The target was a DUF4265 domain-containing protein from Providencia.

Target sequence: MDNIYTFKASIVNCYTENDVVVIGVGDDPTSPQNYLILSRFDDGEVDDSIGIQTSLSEREYSNAIDKITLEKNTLKIEIKTDKIKDVSFSNILVYLNADHLNYSTLKEYIDTIFHDSSATVIIESF

Starting minibinder: MSREYWELLRQLLRDPRDGDRSISGSILVAVYVLYNSDDPEVRERYEELKREVEEWADRELARR

The predicted pose of the binder on its target:
Amino acid sequence: MDNIYTFKASIVNCYTENDVVVIGVGDDPTSPQNYLILSRFDDGEVDDSIGIQTSLSEREYSNAIDKITLEKNTLKIEIKTDKIKDVSFSNILVYLNADHLNYSTLKEYIDTIFHDSSATVIIESF
Amino acid sequence: MSREYWELLRQLLRDPRDGDRSISGSILVAVYVLYNSDDPEVRERYEELKREVEEWADRELARR
Repeated sequence: MDNIYTFKASIVNCYTENDVVVIGVGDDPTSPQNYLILSRFDDGEVDDSIGIQTSLSEREYSNAIDKITLEKNTLKIEIKTDKIKDVSFSNILVYLNADHLNYSTLKEYIDTIFHDSSATVIIESF
Repeated sequence: MSREYWELLRQLLRDPRDGDRSISGSILVAVYVLYNSDDPEVRERYEELKREVEEWADRELARR
């Protein structure tokens, strides 16, 4: 609980290149100080193919996400208990600017990244 | 970027003991975050950083 990583996003990019699926979230469009990157491209087991990186580390962690929740104005991530020590936080809370967000694209990308994974995906309707 | 270059980036990010650590972590993050923006300044910055990553990937492949 005390290890919550949080920021307000001003940019949300979702893209696919050569079967690499990425969600990039940052607090600045040209020089983000805080960011969250979710990625998937299959190079083994599904869960191992899902990576997370944040500004707290230059390292990507695989199979680290227990639960992801998309709400109208927030994106929440809960880190698997056995990965918290490695990642250095247990929760991520990103405040989204709904007026500028392509919400349907973000939903589609979350569904794609976590398809067939062990993570719990919750996408609330608005 | 090619799938092979993406695989090299992921390998570096997941195992920091890789031999060639000349590429900046902030450059890697910019490639992930700044992709395909409508803002010309952001696109120009992205293309510069992507070129640096691809040059790093070419050196890494030659080293192996």

All structures and binding changes here were computed from predicted interfaces, not measured.

## Round 1: V29G, Y35G

The V29G and Y35G edits seemed to help predicted binding. In binder helix 2, Val29 had rested against target Tyr35, which Gly29 only grazed. The binder's own Tyr35, in a loop, had packed against target Tyr15; the glycine replacing it made a backbone hydrogen bond to target Asn13. Glycine's flexibility may have let the backbone settle against the target's strands, though neither edit was tested alone. This design became the parent.

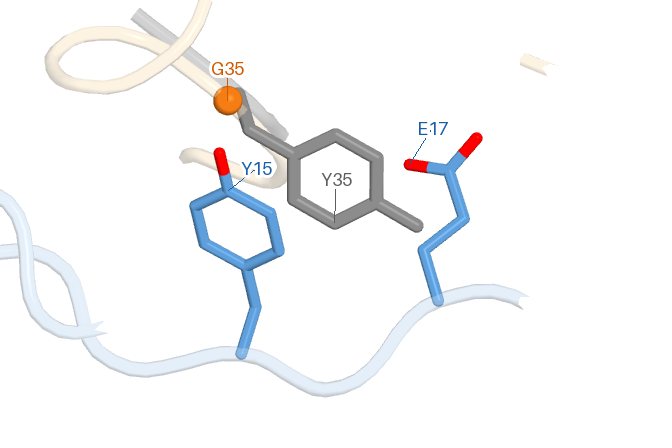
Y35G near target Tyr15 and Glu17, with the old side chain in gray, the new residue in orange and target residues in blue. These views use one predicted model apiece and draw its polar contacts as dashes; the text counts only contacts that most of the models share.

## Round 2: S26N, G29I

Under S26N and G29I, the interface was predicted to become weaker. In binder helix 2, Asn26 lost serine's faint contact with target Tyr35 and Glu58, while Ile29 restored packing against that tyrosine. Binder Arg3 also lost its salt bridge to target Asp42. Refilling the space opened in round 1 was apparently not enough to make this pair useful, and the parent was kept.

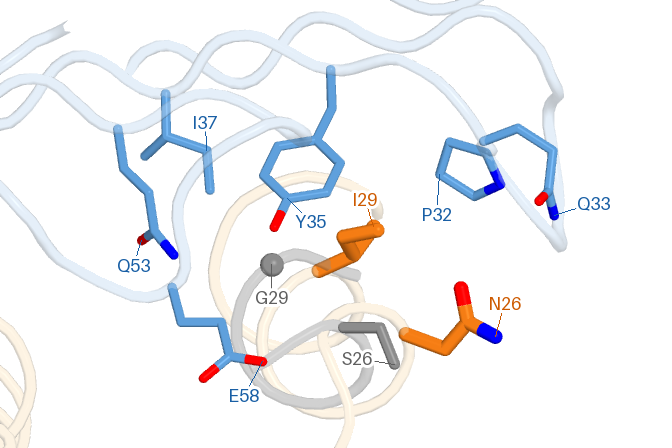
G29I and S26N near target Tyr35, Ile37, Gln53 and Glu58.

## Round 3: R10Y, R14K, G35T

For R10Y, R14K and G35T, the computed consequence was much worse binding. In the parent's helix 1, Arg10 and Arg14 had formed salt bridges with target Asp43 and Glu60, respectively, and loop residue Gly35 had bonded to target Asn13. The variant could not be placed reliably on the target, so there were no new contacts to explain the drop. The parent stayed.

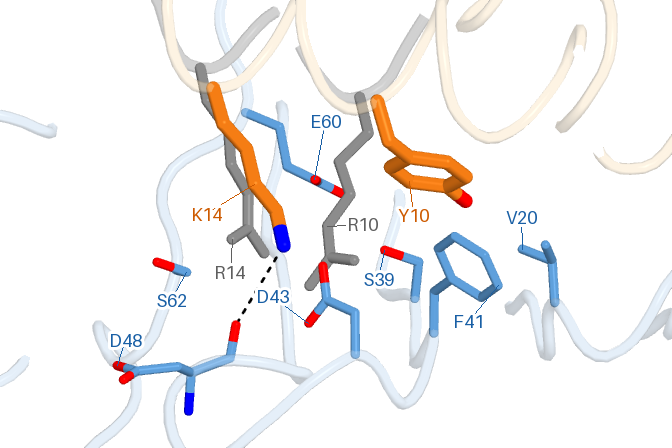
R14K and R10Y near target Phe41, Asp43, Asp48 and Glu60.

## Round 4: L13R, R14G, L34K

Checked in silico, L13R, R14G and L34K looked like a large downgrade. Binder Leu13 and Arg14 had both engaged target Glu60, and binder Leu34 had leaned on target Thr30. No dependable bound structure emerged, leaving the cause open, although glycine cannot reproduce arginine's salt bridge and tends to destabilize helices. None of the edits was kept.

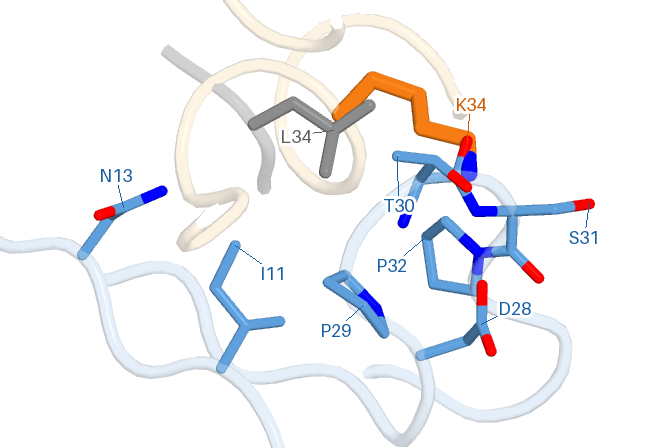
L34K near target Pro29, Thr30 and Pro32, with the variant laid onto the parent's pose.

## Round 5: L12I, Y32R, V33L

Together, L12I, Y32R and V33L seemed to help greatly in the prediction. In binder helix 2, Arg32 kept tyrosine's backbone bond to target Tyr15 and its packing against Ile37, while adding a hydrogen bond to target Gln53 and a salt bridge to Glu60. Binder Leu33 covered much of valine's patch around target Gly24 and Val25, and extended to Ile11 and Gly26.

Glycines leave room on a strand's face, which plausibly suited the longer leucine. Binder position 12 made no lasting contact before or after, so the other two edits were the likelier contributors. All three entered the new parent.

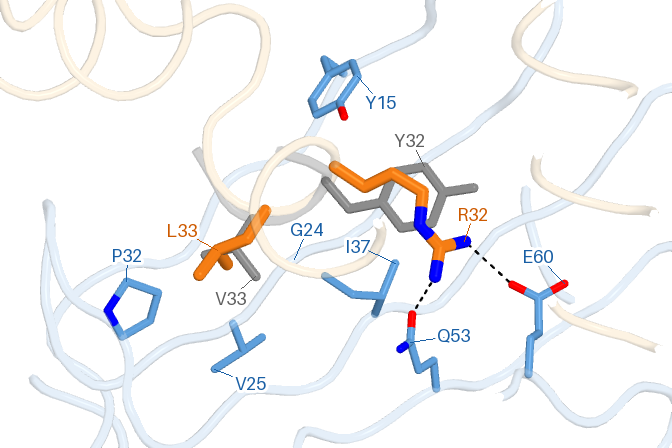
V33L and Y32R near target Gly24, Val25, Ile37, Gln53 and Glu60.

## Round 6: A30L, N36Q

Under A30L and N36Q, the modelled interface became neither clearly stronger nor weaker. Binder Leu30 reached target Pro32 and Tyr35, where alanine had made no consistent contact. In the binder's loop, Gln36 stayed against target Tyr15 and added hydrogen bonds to target Glu17 and the Thr16 backbone. Binder Arg45 lost its bond to the target's Thr30 backbone, perhaps offsetting these gains. The parent was unchanged.

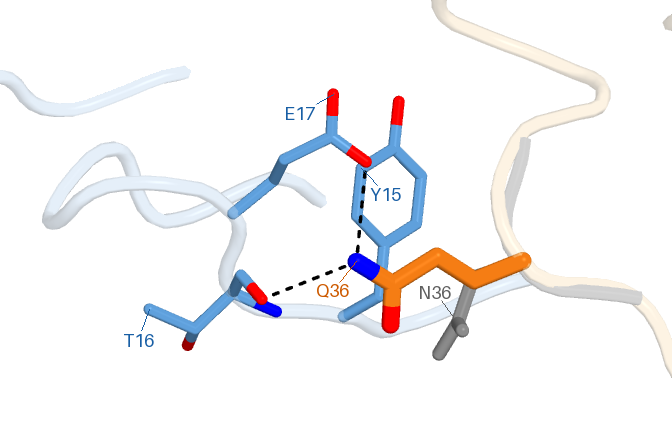
N36Q near target Tyr15, Thr16 and Glu17.

## Round 7: Y5L, S26E

With Y5L and S26E, the predicted result was that binding worsened. Binder position 5, in helix 1, stayed out of the interface. Binder Glu26 merely brushed target Pro32, Gln33 and Tyr35, much as serine had brushed target Tyr35, Gln53 and Glu58. Binder Trp6 stopped packing against target Glu17, but the contacts gave no clear explanation. Both edits were dropped.

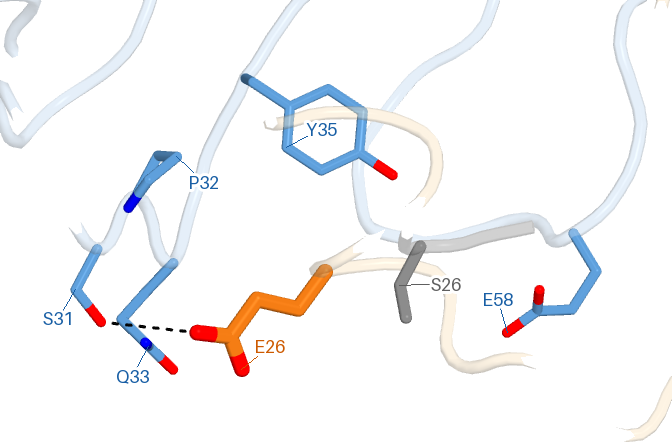
S26E near target Pro32, Gln33, Tyr35 and Glu58.

## Round 8: M1H, R10M

Checked computationally, M1H and R10M looked like a major downgrade. Binder Met1 had made backbone hydrogen bonds to target Glu17 and Asn18, and His1 held neither. Binder Met10 lay against target Val20 and Phe41, giving up arginine's salt bridge to Asp43. Binder Arg3 also lost its bridges to target Asp42 and Asp43, suggesting that a loosened N-terminus contributed. The parent was retained.

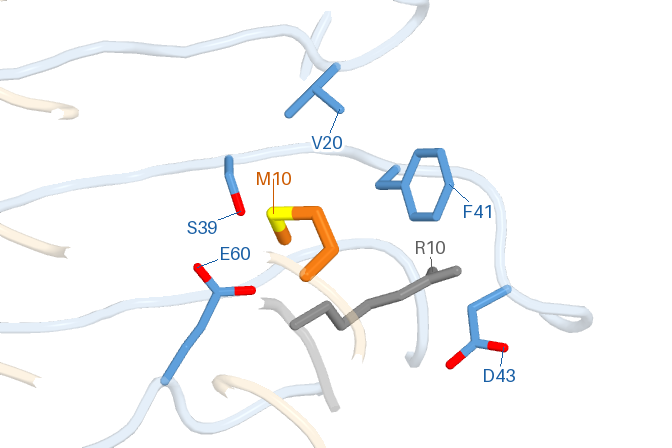
R10M near target Val20, Phe41 and Asp43.

## Round 9: L13R, G35N

The L13R and G35N pair seemed to hurt predicted binding badly. Binder Arg13 gained a salt bridge to target Glu60 but lacked leucine's backbone-to-backbone bond with it, and binder Arg14 lost its own bridge to that glutamate. The new arginine may have displaced better interactions. Binder Asn35 kept the backbone bond to target Asn13 and added contacts with target Tyr15 and Glu17. Neither edit went forward.

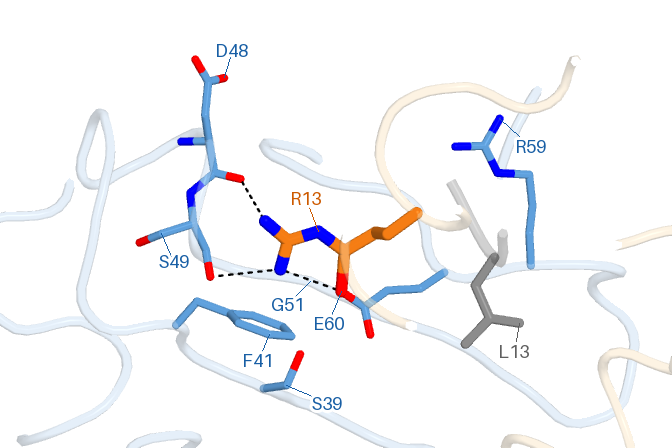
L13R near target Phe41, Arg59 and Glu60.

## Round 10: M1E, W6H

Under M1E and W6H, the interface was expected to become far weaker. Binder Trp6, in helix 1, had spread across target Tyr15, Glu17, Val20, Val22 and Phe41. The smaller, more polar histidine reached only target Glu17 and Asn18, probably leaving a hydrophobic patch poorly covered. Binder Glu1 also lost the terminal backbone bonds, so either edit could have been costly. The parent stayed.

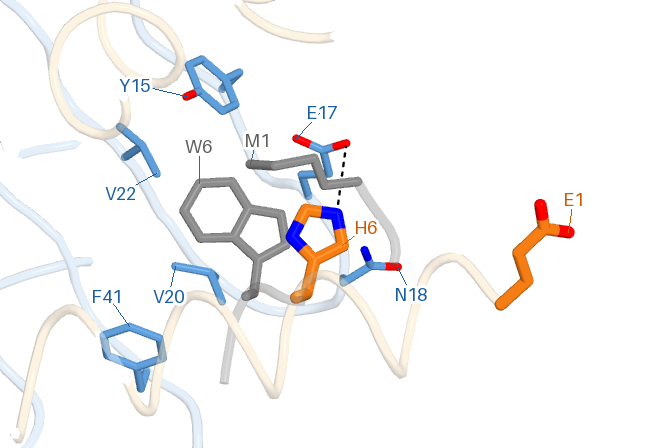
W6H and M1E near target Tyr15, Glu17, Asn18, Val20 and Phe41.

## Round 11: R10F, S37N

For R10F and S37N, the computed consequence was improved binding. Binder Phe10 gave up the salt bridge to target Asp43 and settled against target Val20, Ser39, Phe41 and Glu60. In the binder's loop, Asn37 formed a hydrogen bond to target Asn13, where serine had made no regular contact. An aromatic ring may have suited the partly hydrophobic site at position 10, but the new hydrogen bond could also have mattered. Both edits joined the parent.

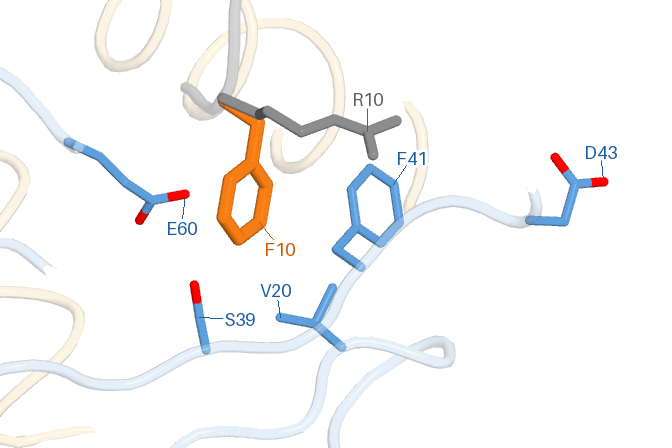
R10F near target Val20, Ser39, Phe41, Asp43 and Glu60.

## Round 12: W6R, F10R

Checked in silico, W6R and F10R looked like a downgrade. Binder Arg10 recovered the bridge to target Asp43 but packed only against Phe41. Binder Arg6 paired with target Glu17 and contacted Tyr15 and Phe41, yet lost tryptophan's contact with target Val20. Neither position now covered that valine, suggesting that salt bridges were a poor exchange for aromatic packing here. The parent kept both rings.

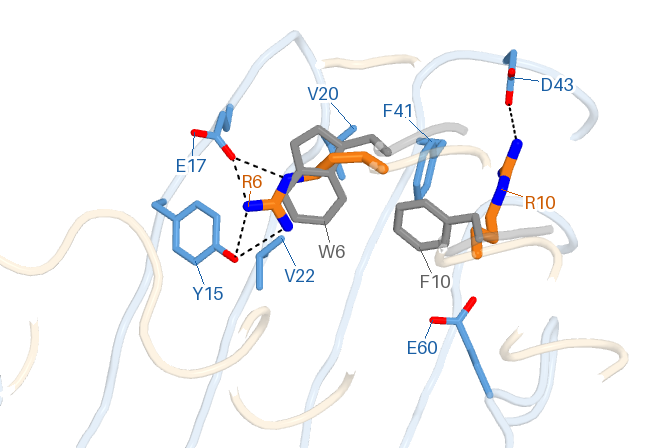
W6R and F10R near target Tyr15, Glu17, Val20, Phe41 and Asp43.

## Round 13: L13Y, R45K

The L13Y and R45K edits seemed to do considerable harm in the model. Binder Tyr13 kept the backbone bond to target Glu60, but its packing moved from target Arg59 to Gln53 and Glu60. Binder Trp6, Glu7 and Phe10 each lost some packing, as though the bulkier ring had shifted helix 1. In helix 3, binder Lys45 still touched target Thr30 but lacked arginine's hydrogen bond to its backbone. The parent stood.

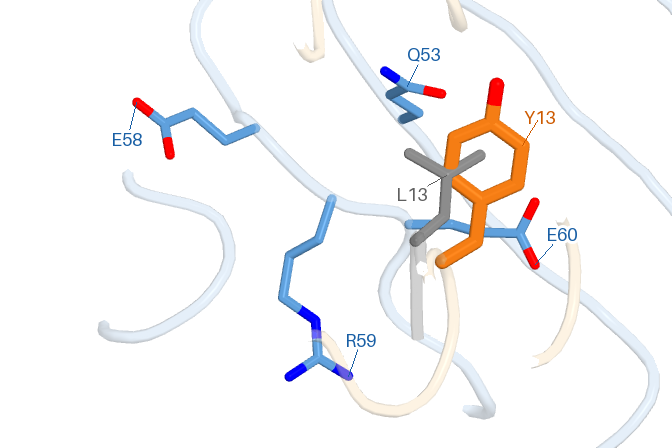
L13Y near target Gln53, Arg59 and Glu60.

## Round 14: R14D, A30L, L33F

Under R14D, A30L and L33F, the predicted interface became much weaker. Binder Asp14 lost arginine's salt bridges to target Asp42 and Glu60 and its bond to the Phe41 backbone. Binder Leu30 touched target Pro32, and binder Phe33 covered nearly the same patch as leucine, gaining target Ile11 and losing Ile37. Reversing a charge beside acidic residues was the likeliest cause, though it was not isolated. The edits were discarded.

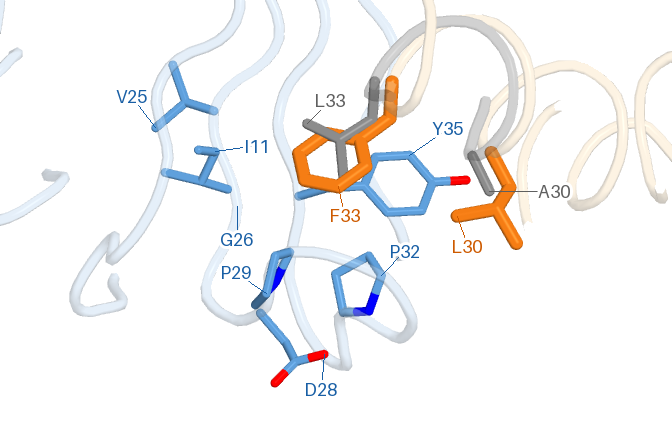
L33F and A30L near target Ile11, Val25, Gly26, Pro32 and Tyr35.

## Round 15: S26E, A57L

With S26E and A57L, the modelled result was that binding roughly held. Binder Glu26 lost serine's backbone bond to target Tyr35 and only skimmed Gln33. Binder Gly25 picked up a backbone bond to that tyrosine, possibly compensating. Position 57, in binder helix 3, had no persistent target contact with either side chain. The parent was kept.

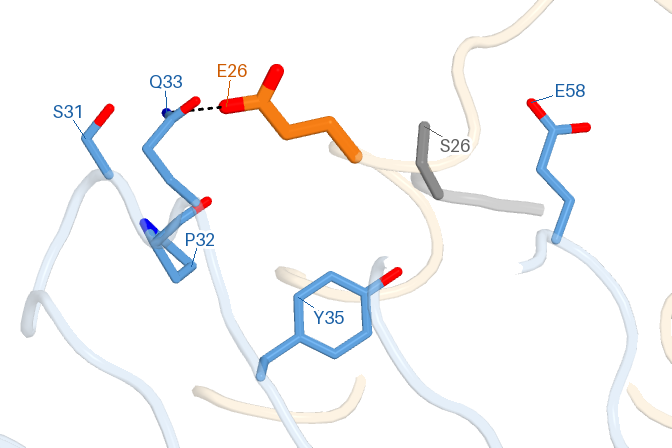
S26E near target Gln33, Tyr35 and Glu58.

## Round 16: M1Q, V31W

On a computational check, M1Q and V31W looked like a steep downgrade. Binder Gln1 lost the backbone bonds to target Glu17 and Asn18, as histidine and glutamate had, and binder Trp6 lost its hydrogen bond to target Glu17. In helix 2, binder Trp31 hardly met target Tyr15, just like valine. Methionine may have helped position the terminus, although its bonds came from the backbone. The parent remained.

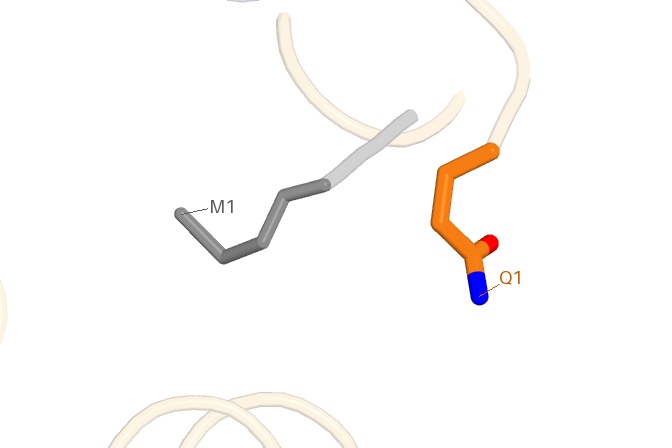
M1Q with the old binder laid onto the new pose and no target residue close enough to draw.

## Round 17: F10Y, L13E, P16Y

The combination of F10Y, L13E and P16Y seemed to hurt computed binding severely. Binder Tyr10 left target Val20, Ser39 and Phe41, bonding instead to target Gln53 and the Glu60 backbone. Binder Glu13 lost its backbone bond to target Glu60, and binder Tyr16, in a loop, lost proline's packing against target Arg59. The pattern suggested that helix 1 had slipped, with no single edit clearly responsible. None was carried forward.

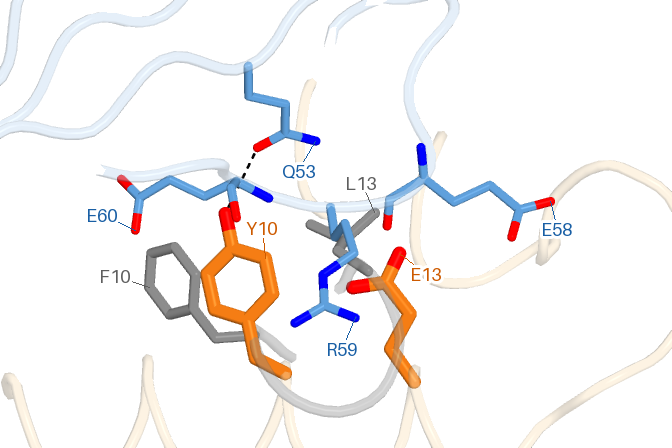
F10Y and L13E near target Gln53, Glu58, Arg59 and Glu60, with the old binder laid onto the new pose.

## Round 18: R3S, S24E

Under R3S and S24E, the interface was predicted to weaken sharply. Binder Arg3, in helix 1, had bridged to target Asp19 and lain against Phe41; the short serine only grazed target Asn18. Binder Met1 lost its backbone bonds too. Binder loop position 24 stayed at the fringe of target Glu58, so losing arginine seemed the larger cost, although like-charge repulsion from Glu24 was possible. The parent was unchanged.

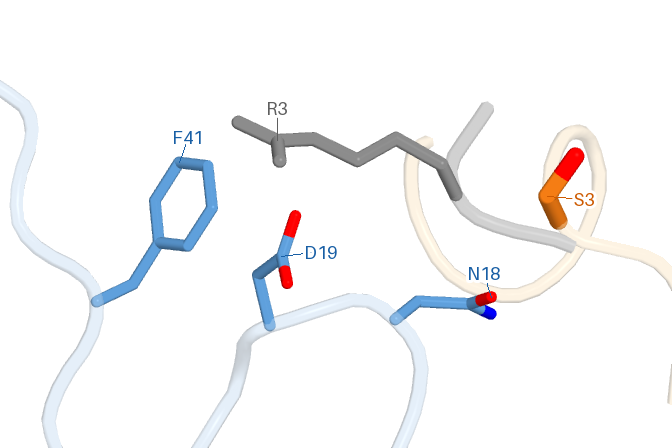
R3S near target Asn18, Asp19 and Phe41.

## Round 19: L13E, R32K, Y46I

For L13E, R32K and Y46I, the predicted consequence was far worse binding. Binder Glu13 put a negative charge beside target Glu60 and lost the backbone bond to it. Binder Lys32 retained contacts with target Tyr15, Ile37 and Gln53 but lost Ser39 and the Glu60 salt bridge, perhaps lacking arginine's reach and forked tip. In binder helix 3, Ile46 lost only a marginal contact with target Glu17. The edits were not kept.

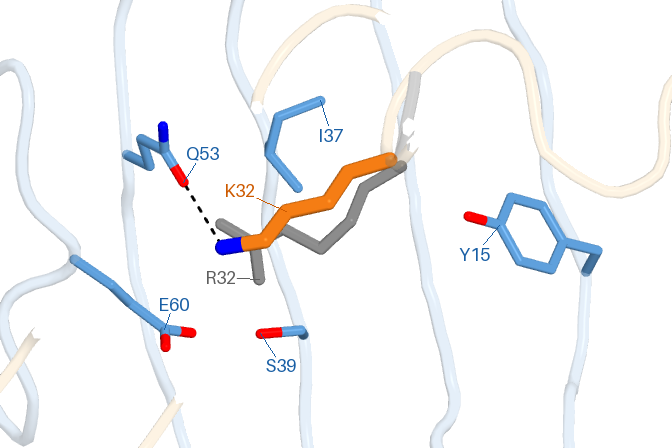
R32K near target Tyr15, Ile37, Ser39, Gln53 and Glu60.

## The resulting design

The best design came from round 11. It carried R10F, L12I, V29G, Y32R, V33L, Y35G and S37N, and was predicted to bind far better than the start.

Final sequence: MSREYWELLFQILRDPRDGDRSISGSILGAVRLLGNNDDPEVRERYEELKREVEEWADRELARR

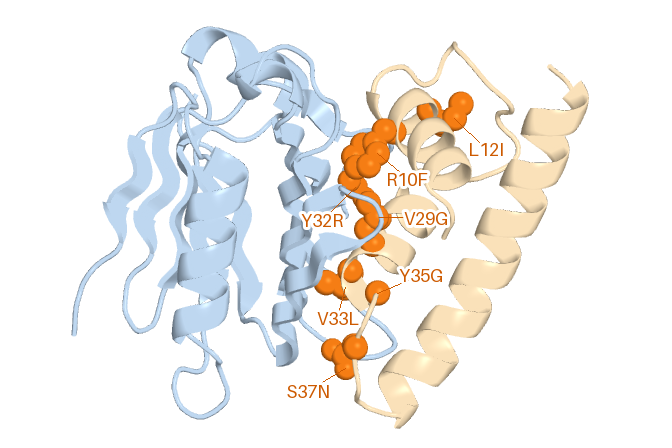
The whole final complex, with the target in pale blue, the binder in pale orange and side chains that differ from the start as orange spheres.

## What the target wanted

Because edits always came in groups, preferences at single positions were inferences. On binder helix 1, the predictions favored aromatic Trp6 and Phe10 over the patch formed by target Tyr15, Val20 and Phe41. Long, positive side chains flanked them, with binder Arg3 reaching target Asp19 and binder Arg14 reaching target Asp42 and Glu60. Binder Met1 and Leu13 were best left in place, with backbone bonds to target Glu17 and Asn18 from the first and to Glu60 from the second.

Further along the binder, the predictions favored Arg32 reaching target Ser39, Gln53 and Glu60, and hydrophobic Leu33 lying over target Gly24 to Gly26. Glycines at binder positions 29 and 35 and a polar Asn37 accompanied gains, with Gly35 and Asn37 both bonding to target Asn13. Binder Arg45 added a hold on target Thr30.

The predictions disfavored designs that replaced binder Met1, Trp6 or Leu13, removed the arginines at 3, 14, 32 or 45, or put acidic side chains at 13 or 14 near target Glu60. Extra contacts alone did not ensure better predicted binding, particularly when established packing or backbone hydrogen bonds were lost in exchange.